# Reshaping an antibody Fv against RuvB

Our target was the bacterial Holliday junction ATP-dependent DNA helicase RuvB, or a portion of it: MDRQILCVLMDKFGGGPVGAASLAVAVGEERQTLEEVHEPYLIQIGFLKRTPQGRVATPHAFKHLGKPLTTGTDQPRLL

We began with this Fv, its heavy and light chains each numbered sequentially: VH: QVQLVQSGAEVKKPGSSVKVSCKASGYIYANYRINWVRQAPGQGLEWMGRVILYSGNTDYAEKFKKRVTITADKSTSTAYMELSSLRSEDTAVYYCARNKYGTRGLAYWGQGTLVTVSS VL: EIVLTQSPDFQSVTPKEKVTITCSANSAVDGIYWYQQKPDQSPKLWVHGDNSLASGVPSRFSGSGSGTDFTLTINSLEAEDAATYYCHHVDDYSATFGGGTKVEIK

Structure prediction before any mutation:
Amino acid sequence: MDRQILCVLMDKFGGGPVGAASLAVAVGEERQTLEEVHEPYLIQIGFLKRTPQGRVATPHAFKHLGKPLTTGTDQPRLL
Amino acid sequence: QVQLVQSGAEVKKPGSSVKVSCKASGYIYANYRINWVRQAPGQGLEWMGRVILYSGNTDYAEKFKKRVTITADKSTSTAYMELSSLRSEDTAVYYCARNKYGTRGLAYWGQGTLVTVSS
Amino acid sequence: EIVLTQSPDFQSVTPKEKVTITCSANSAVDGIYWYQQKPDQSPKLWVHGDNSLASGVPSRFSGSGSGTDFTLTINSLEAEDAATYYCHHVDDYSATFGGGTKVEIK
């Protein structure tokens, strides 16, 4: 599930930002379960951030899943 | 450093199709979100749709959904926008634009491609 | 769907005077982006959704507002600020622009 959430976030939403309701629907999970069961762990291990604009996958999550990262000029290192 | 370079201006007849390219340079990652925005002469900006460059996942504005096809070639870092069944009111400058990671604002814009639809 | 209404459509303003541009959404949004566009140029990101200024934007510009009502302010208009300004909202599956506000030097 955690890997599936990150893959959906990256592939359907470009790593975010995306709202919790939209992410839950895209994953096929209840919003409350996503927010209360899955997101806390992903945030704790540094793979996900909650921002005012929505959920964002971190650069660490991209590296973990072997997905391309931005190199250079505009990619924040400290999401 | 990040640049979006679009294909050249085109003149088309009503009923035909146009395909505009947008090559991204500088880097590659999963959230290459290339947006297509057009602007008719003397008019405002109009969002048409977007593609995630790496995955090919798309979202379209309802107004254009039946006539626009947005695609991506991740091997060349190029997005394409094809608009079919052209009408004179489709005469516009077509821009590609993309966000910075973690935000939704369109920080990088292509130079624009003028598409003129005339008999 | 979100509709953004900008006001006014056009302003002609004396140099050094204050410019106020509004953007109203038909329902609450989490933020909007502002763009500056000069004739024959691509738009430039001007103000972020958190109201912070984009790189290189002069401090005489400020963004404000939340919910449904947003404002772009130019505290003291300079000649180079004559342009059209657009507000922009992006949700998870779509985006929309306001109709634009053209600002001229009187």

Nothing here was measured: the structures were predicted, and every binding outcome was computed from their modelled interfaces.

## Trial 1: Light Tyr93

Let's start in CDR-L3, where light Tyr93 rested against the target's Phe13 and Ser22. We changed Tyr93 to Ile.

Predicted affinity was lower, and we kept the starting design as the parent sequence. Isoleucine made no lasting contact with the target. It is hydrophobic, but it probably lacked the reach and flat face that let a ring meet Phe13.

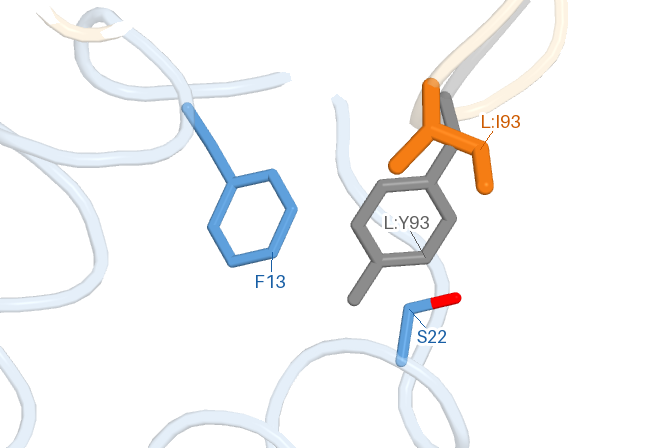
Light Tyr93 to Ile beside target Phe13 and Ser22, with the old side chain gray, the new one orange and target residues blue. Throughout, dashed lines are the polar contacts of just the one model drawn; the description keeps to bonds found in a majority of the models.

## Trial 2: Heavy Asn57 and light Tyr93

Next came heavy Asn57 to Thr, in CDR-H2 against target Lys12, together with light Tyr93 to Phe, beside Phe13 and Ser22.

Predicted affinity was essentially unchanged, so the parent sequence stayed. Thr57 still met Lys12 and added a hydrogen bond to the Asp11 backbone, while heavy Asn31 lost touch with target Gly14. Phe93 kept both of tyrosine's partners, suggesting that the ring mattered more than the hydroxyl.

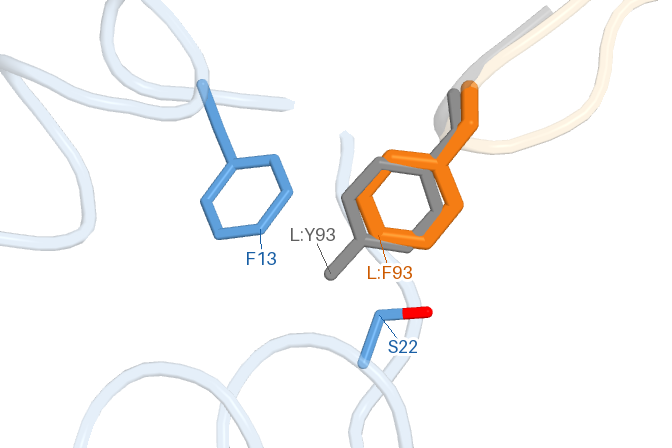
Light Tyr93 to Phe, with target Phe13 and Ser22.

## Trial 3: Heavy Tyr27 and Ile52

We then changed heavy Tyr27 to Val and heavy Ile52 to Val. In CDR-H1, Tyr27 only grazed target Thr70, Thr71 and Asp74; in CDR-H2, Ile52 lay against Lys12, Phe13 and Gly14.

This pair gave higher predicted affinity and became the parent sequence. Val27 just brushed Thr71, Val52 retained only Gly14, and heavy Tyr101 picked up target Pro59. Those contacts hardly explained the gain. Smaller side chains may have let the loops settle better, but we could not credit either replacement alone.

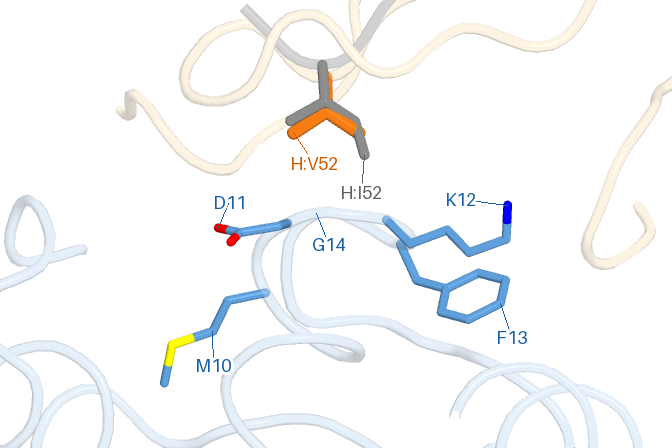
Heavy Ile52 to Val, with target Met10, Asp11, Lys12, Phe13 and Gly14.

## Trial 4: Heavy Arg33

Heavy Arg33, in CDR-H1, hydrogen-bonded to the backbone of target Gly16. We changed Arg33 to Pro.

Predicted affinity was far lower, and the replacement was dropped. The complex could no longer be modelled reliably. Proline removes a long side chain and also restricts the backbone, so it may have distorted the end of the loop.

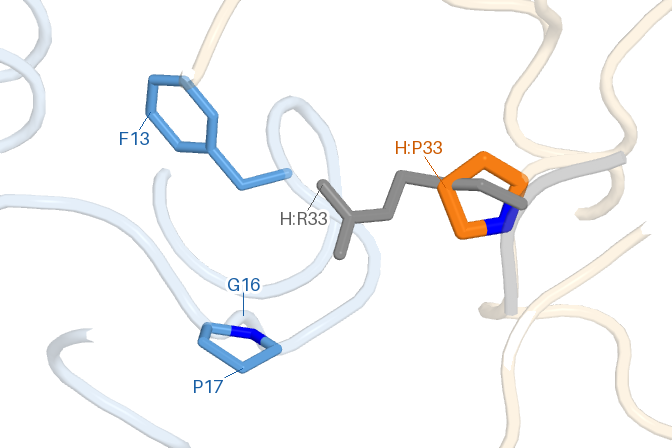
Heavy Arg33 to Pro, with target Phe13, Gly16 and Pro17.

## Trial 5: Heavy Arg98 and light Tyr93

At the base of CDR-H3, heavy Arg98 formed a salt bridge with target Asp74. We combined Arg98 to Thr with light Tyr93 to Phe, whose old ring now touched Lys12, Phe13 and Ser22.

With lower predicted affinity, the pair was set aside. Thr98 had no consistent partner, and Phe93 kept Phe13 and Ser22 but not Lys12. Since Phe93 had appeared tolerable earlier, losing the arginine was the likelier cause.

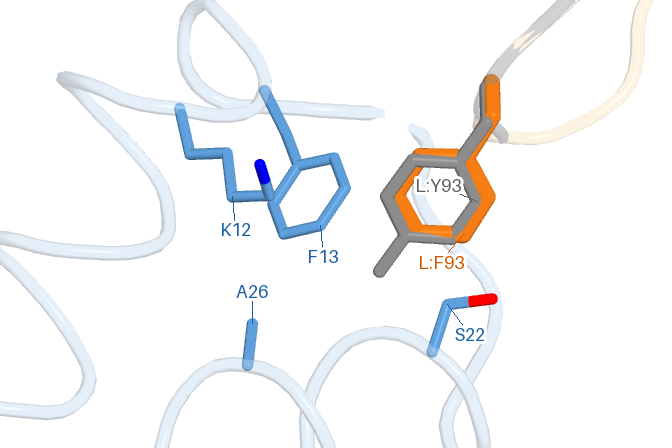
Light Tyr93 to Phe, with target Lys12, Phe13, Ser22 and Ala26.

## Trial 6: Heavy Asn57 and light Tyr93

Now consider heavy Asn57 to Lys with light Tyr93 to Gly. The asparagine sat against target Asp11 and Lys12, and the tyrosine against Lys12, Phe13 and Ser22.

The variant's predicted affinity was much lower, and we discarded it. Its placement on the target was too uncertain to read contacts from. Plausibly, glycine left a gap where the ring had been while lysine brought like charges together, though this trial could not separate the two.

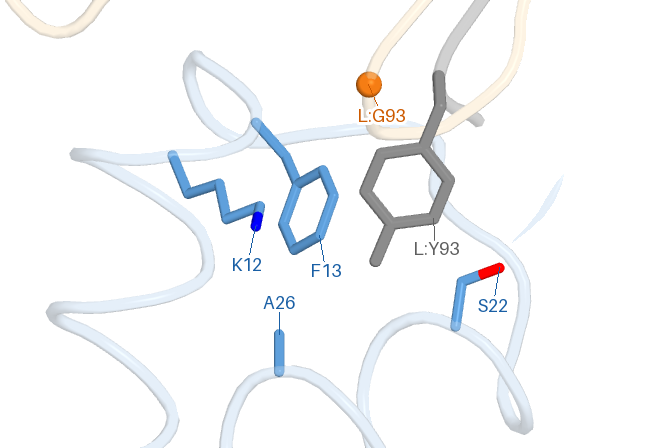
Light Tyr93 to Gly, with target Lys12, Phe13, Ser22 and Ala26.

## Trial 7: Heavy Ala30 and Tyr108

Heavy Ala30, in CDR-H1, touched target Pro68, and heavy Tyr108, in CDR-H3, skimmed Asp74. We changed Ala30 to Pro and Tyr108 to Arg.

Predicted affinity came out lower, leaving the parent sequence in place. Yet Pro30 still touched Pro68, and Arg108 made a salt bridge with Asp74. The contacts did not account for the loss; proline may have strained its loop. Notice that a new salt bridge did not guarantee a gain.

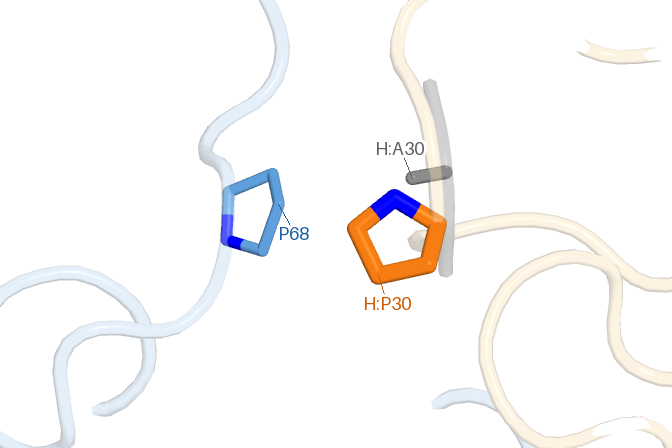
Heavy Ala30 to Pro, with target Pro68.

## Trial 8: Heavy Ala30

Here we changed only heavy Ala30 to Gly, removing the methyl group from the residue beside target Pro68.

Predicted affinity held about level, and we retained alanine. Gly30 no longer engaged the target, and heavy Tyr101 lost Pro59. Apparently neither contact contributed much in this parent sequence.

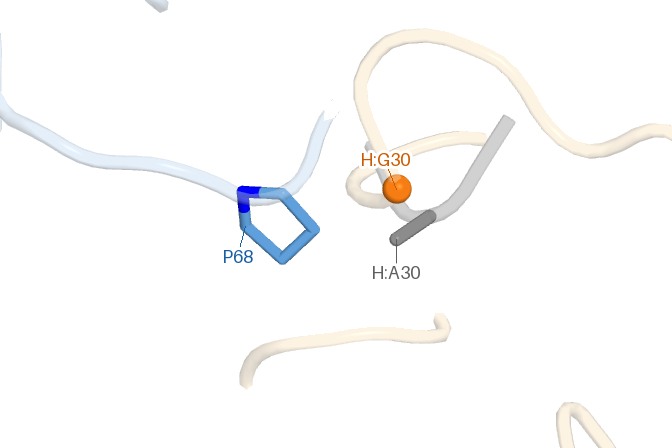
Heavy Ala30 to Gly, with target Pro68.

## Trial 9: Heavy Thr103 and light Asp92

This trial paired heavy Thr103 to Leu with light Asp92 to Arg. Thr103, in CDR-H3, lightly touched target Pro17. Asp92, in CDR-L3, nestled against Val18 and Ser22, hydrogen-bonding to Ser22 and the Gly19 backbone.

We rejected the pair, whose predicted affinity was far lower. No dependable binding arrangement emerged. Aspartate is a compact hydrogen-bond acceptor and arginine a long donor, so that swap was the natural suspect, although leucine may have contributed.

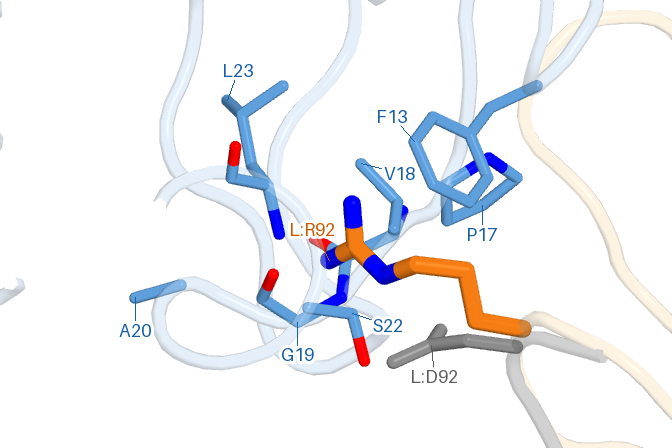
Light Asp92 to Arg, laid onto the earlier design's pose, with target Phe13, Pro17, Val18, Gly19, Ala20, Ser22 and Leu23.

## Trial 10: Heavy Asn57

We returned to heavy Asn57 to Lys, this time alone, at the position next to target Asp11 and Lys12.

Predicted affinity was lower, so asparagine remained. Lys57 touched Lys12 but lost Asp11, consistent with a site better suited to a short, neutral side chain. The loss was milder than in trial 6, implying that light Gly93 had added to the damage there.

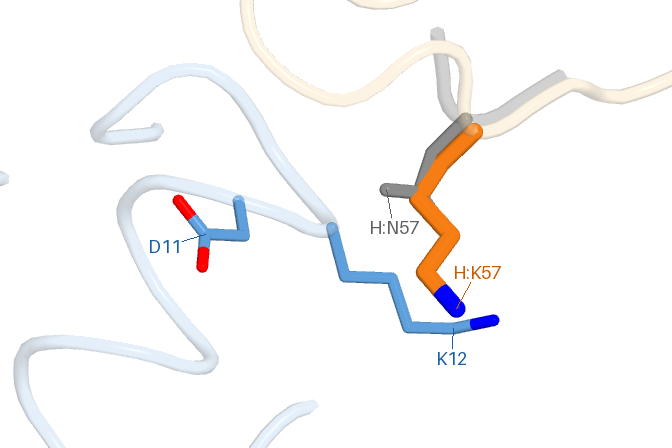
Heavy Asn57 to Lys, with target Asp11 and Lys12.

## Trial 11: Heavy Tyr54 and Arg98

Heavy Tyr54, in CDR-H2, leaned on target Pro68, while heavy Arg98 paired with Asp74. We changed Tyr54 to Val and Arg98 to Asn.

The result was a much lower predicted affinity, and neither replacement was kept. Val54 only grazed Met10 and Pro68, Asn98 had no stable contact, and heavy Tyr101 lost Pro59. Aromatic rings fit well against proline, so giving up both that pairing and the salt bridge probably compounded the cost.

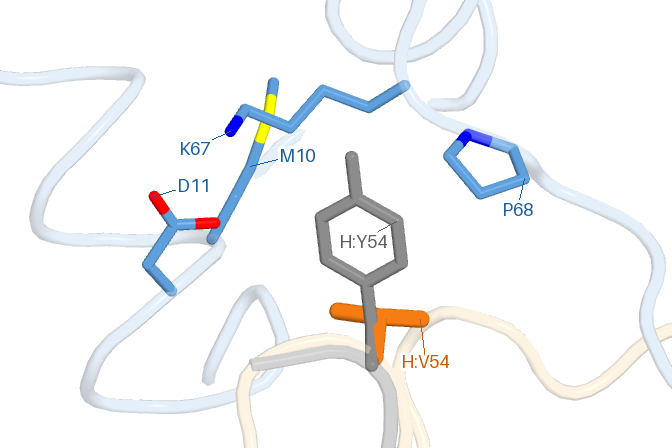
Heavy Tyr54 to Val, with target Met10, Asp11, Lys67 and Pro68.

## Trial 12: Heavy Asn31

Back in CDR-H1, heavy Asn31 hydrogen-bonded to the target's Gly14 backbone and touched Phe62 and Thr70. We changed Asn31 to Trp.

Predicted affinity was higher, and this became the parent sequence. Trp31 spread across Met10, Asp11, Gly14, Phe62 and Lys67 and hydrogen-bonded to the Pro68 backbone. Heavy Tyr29 also gained Phe62.

In exchange, heavy Ala30 lost Pro68, heavy Arg33 its bond to Gly16, and heavy Tyr101 its contact with Pro59. The broad indole, offering both a hydrophobic face and a hydrogen-bond donor, seemingly outweighed those losses by filling space that asparagine could not.

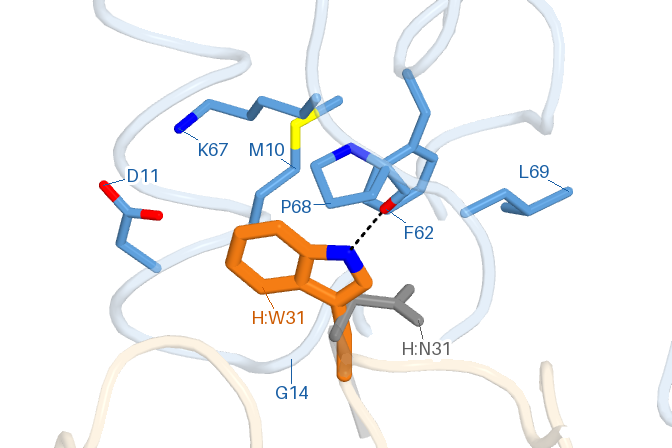
Heavy Asn31 to Trp, with target Met10, Asp11, Gly14, Phe62, Lys67, Pro68 and Leu69.

## Trial 13: Heavy Val27 and Ala30

We next combined heavy Val27 to Tyr with heavy Ala30 to Gly. Val27 now lay against target Thr70; Ala30 touched Thr70 and Thr71 and shared a backbone hydrogen bond with Leu69.

Together they lowered predicted affinity and were not carried forward. Tyr27 merely brushed Thr70, Thr71 and Asp74, and Gly30 disengaged, although heavy Asn57 gained a bond to the Asp11 backbone. Glycine had been harmless before, so either tyrosine fitted poorly or alanine mattered more once Trp31 was present.

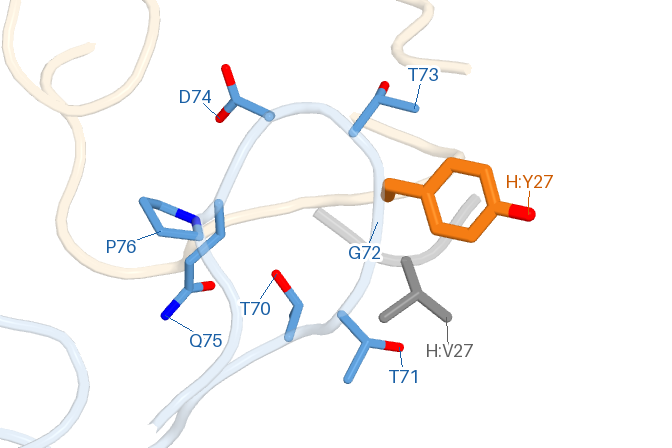
Heavy Val27 to Tyr, with target Thr70, Thr71, Gly72, Thr73, Asp74, Gln75 and Pro76.

## Trial 14: Heavy Gly26

Heavy Gly26, at the start of CDR-H1, made only glancing contact with target Thr71 through Asp74. We changed Gly26 to Phe.

Again predicted affinity was lower, so glycine stayed. The ring found no regular partner. Glycine may have allowed a backbone turn, or a close approach to the target, that a side chain hindered.

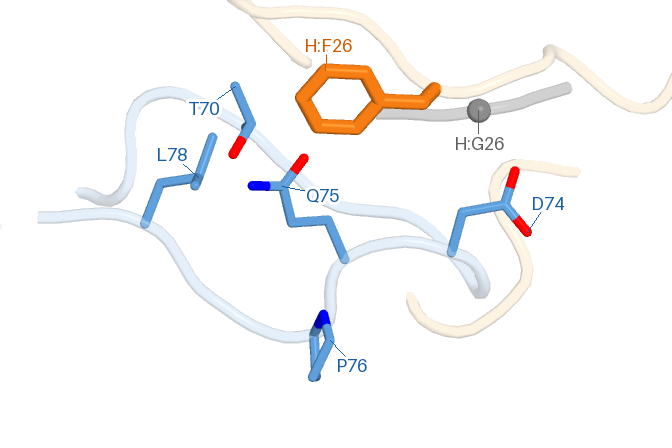
Heavy Gly26 to Phe, with target Thr70, Asp74, Gln75, Pro76 and Leu78.

## Trial 15: Heavy Gly26 and Arg33

Here the replacements were heavy Gly26 to Ser, near target Thr71 through Asp74, and heavy Arg33 to Phe, where arginine now rested against Phe13.

This combination also had lower predicted affinity than the parent sequence, which we kept. Ser26 made no persistent contact, while Phe33 still met Phe13. Heavy Asn57 gained a backbone bond to Asp11, and heavy Tyr101 both touched and hydrogen-bonded to Gly15. However, heavy Tyr29 lost Phe62, heavy Arg104 its bond to Gln53, and light Tyr93 its contact with Lys12. The interface seemed to have shifted, and either replacement could have been responsible.

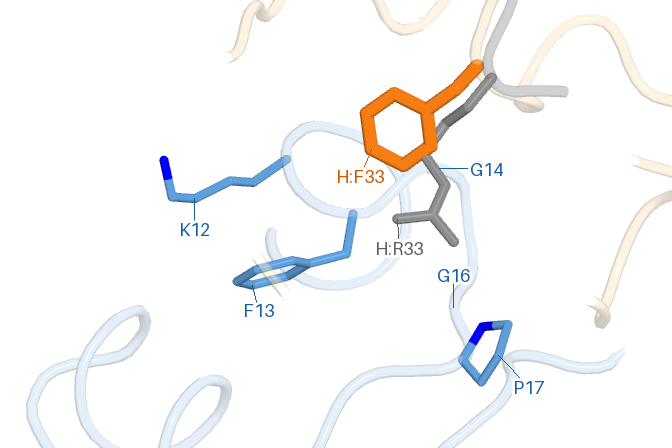
Heavy Arg33 to Phe, with target Lys12, Phe13, Gly14, Gly16 and Pro17.

## What the predictions favored

The best design came from trial 12 and carried heavy Tyr27 to Val, Asn31 to Trp and Ile52 to Val. Its interface was confidently modelled, and its predicted affinity was far higher than at the start.

Here is its sequence: VH: QVQLVQSGAEVKKPGSSVKVSCKASGVIYAWYRINWVRQAPGQGLEWMGRVVLYSGNTDYAEKFKKRVTITADKSTSTAYMELSSLRSEDTAVYYCARNKYGTRGLAYWGQGTLVTVSS VL: EIVLTQSPDFQSVTPKEKVTITCSANSAVDGIYWYQQKPDQSPKLWVHGDNSLASGVPSRFSGSGSGTDFTLTINSLEAEDAATYYCHHVDDYSATFGGGTKVEIK

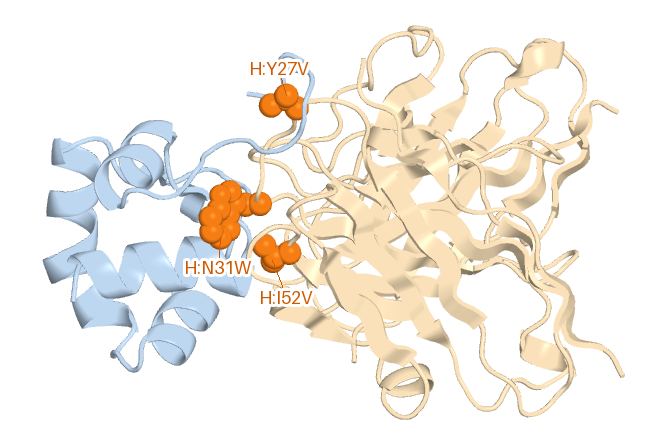
The whole final complex, with the target pale blue, the binder pale orange and side chains that differ from the start as orange spheres.

So what did this target want? The predictions favored tryptophan at heavy 31, bridging target Met10, Gly14 and Phe62, with heavy 28 and 30 bonding backbone to backbone with Thr71 and Leu69. They favored the valine pair at heavy 27 and 52, a ring at light 93 against Phe13, and a short, neutral polar residue at heavy 57.

Paired replacements gave less direct support to heavy Tyr54 against Pro68, light Asp92 at Gly19 and Ser22, and heavy Arg98, although its salt bridge was not among the final design's main contacts. Heavy Tyr29, Ser55, Tyr101 and Arg104 and light Tyr33 also held the modelled interface but were never varied.

The predictions argued against proline at heavy 33, lysine at heavy 57, losing the ring at light 93, and probably replacing the glycine at heavy 26. They favored bulk where the target had room to receive it, and compact residues where it did not.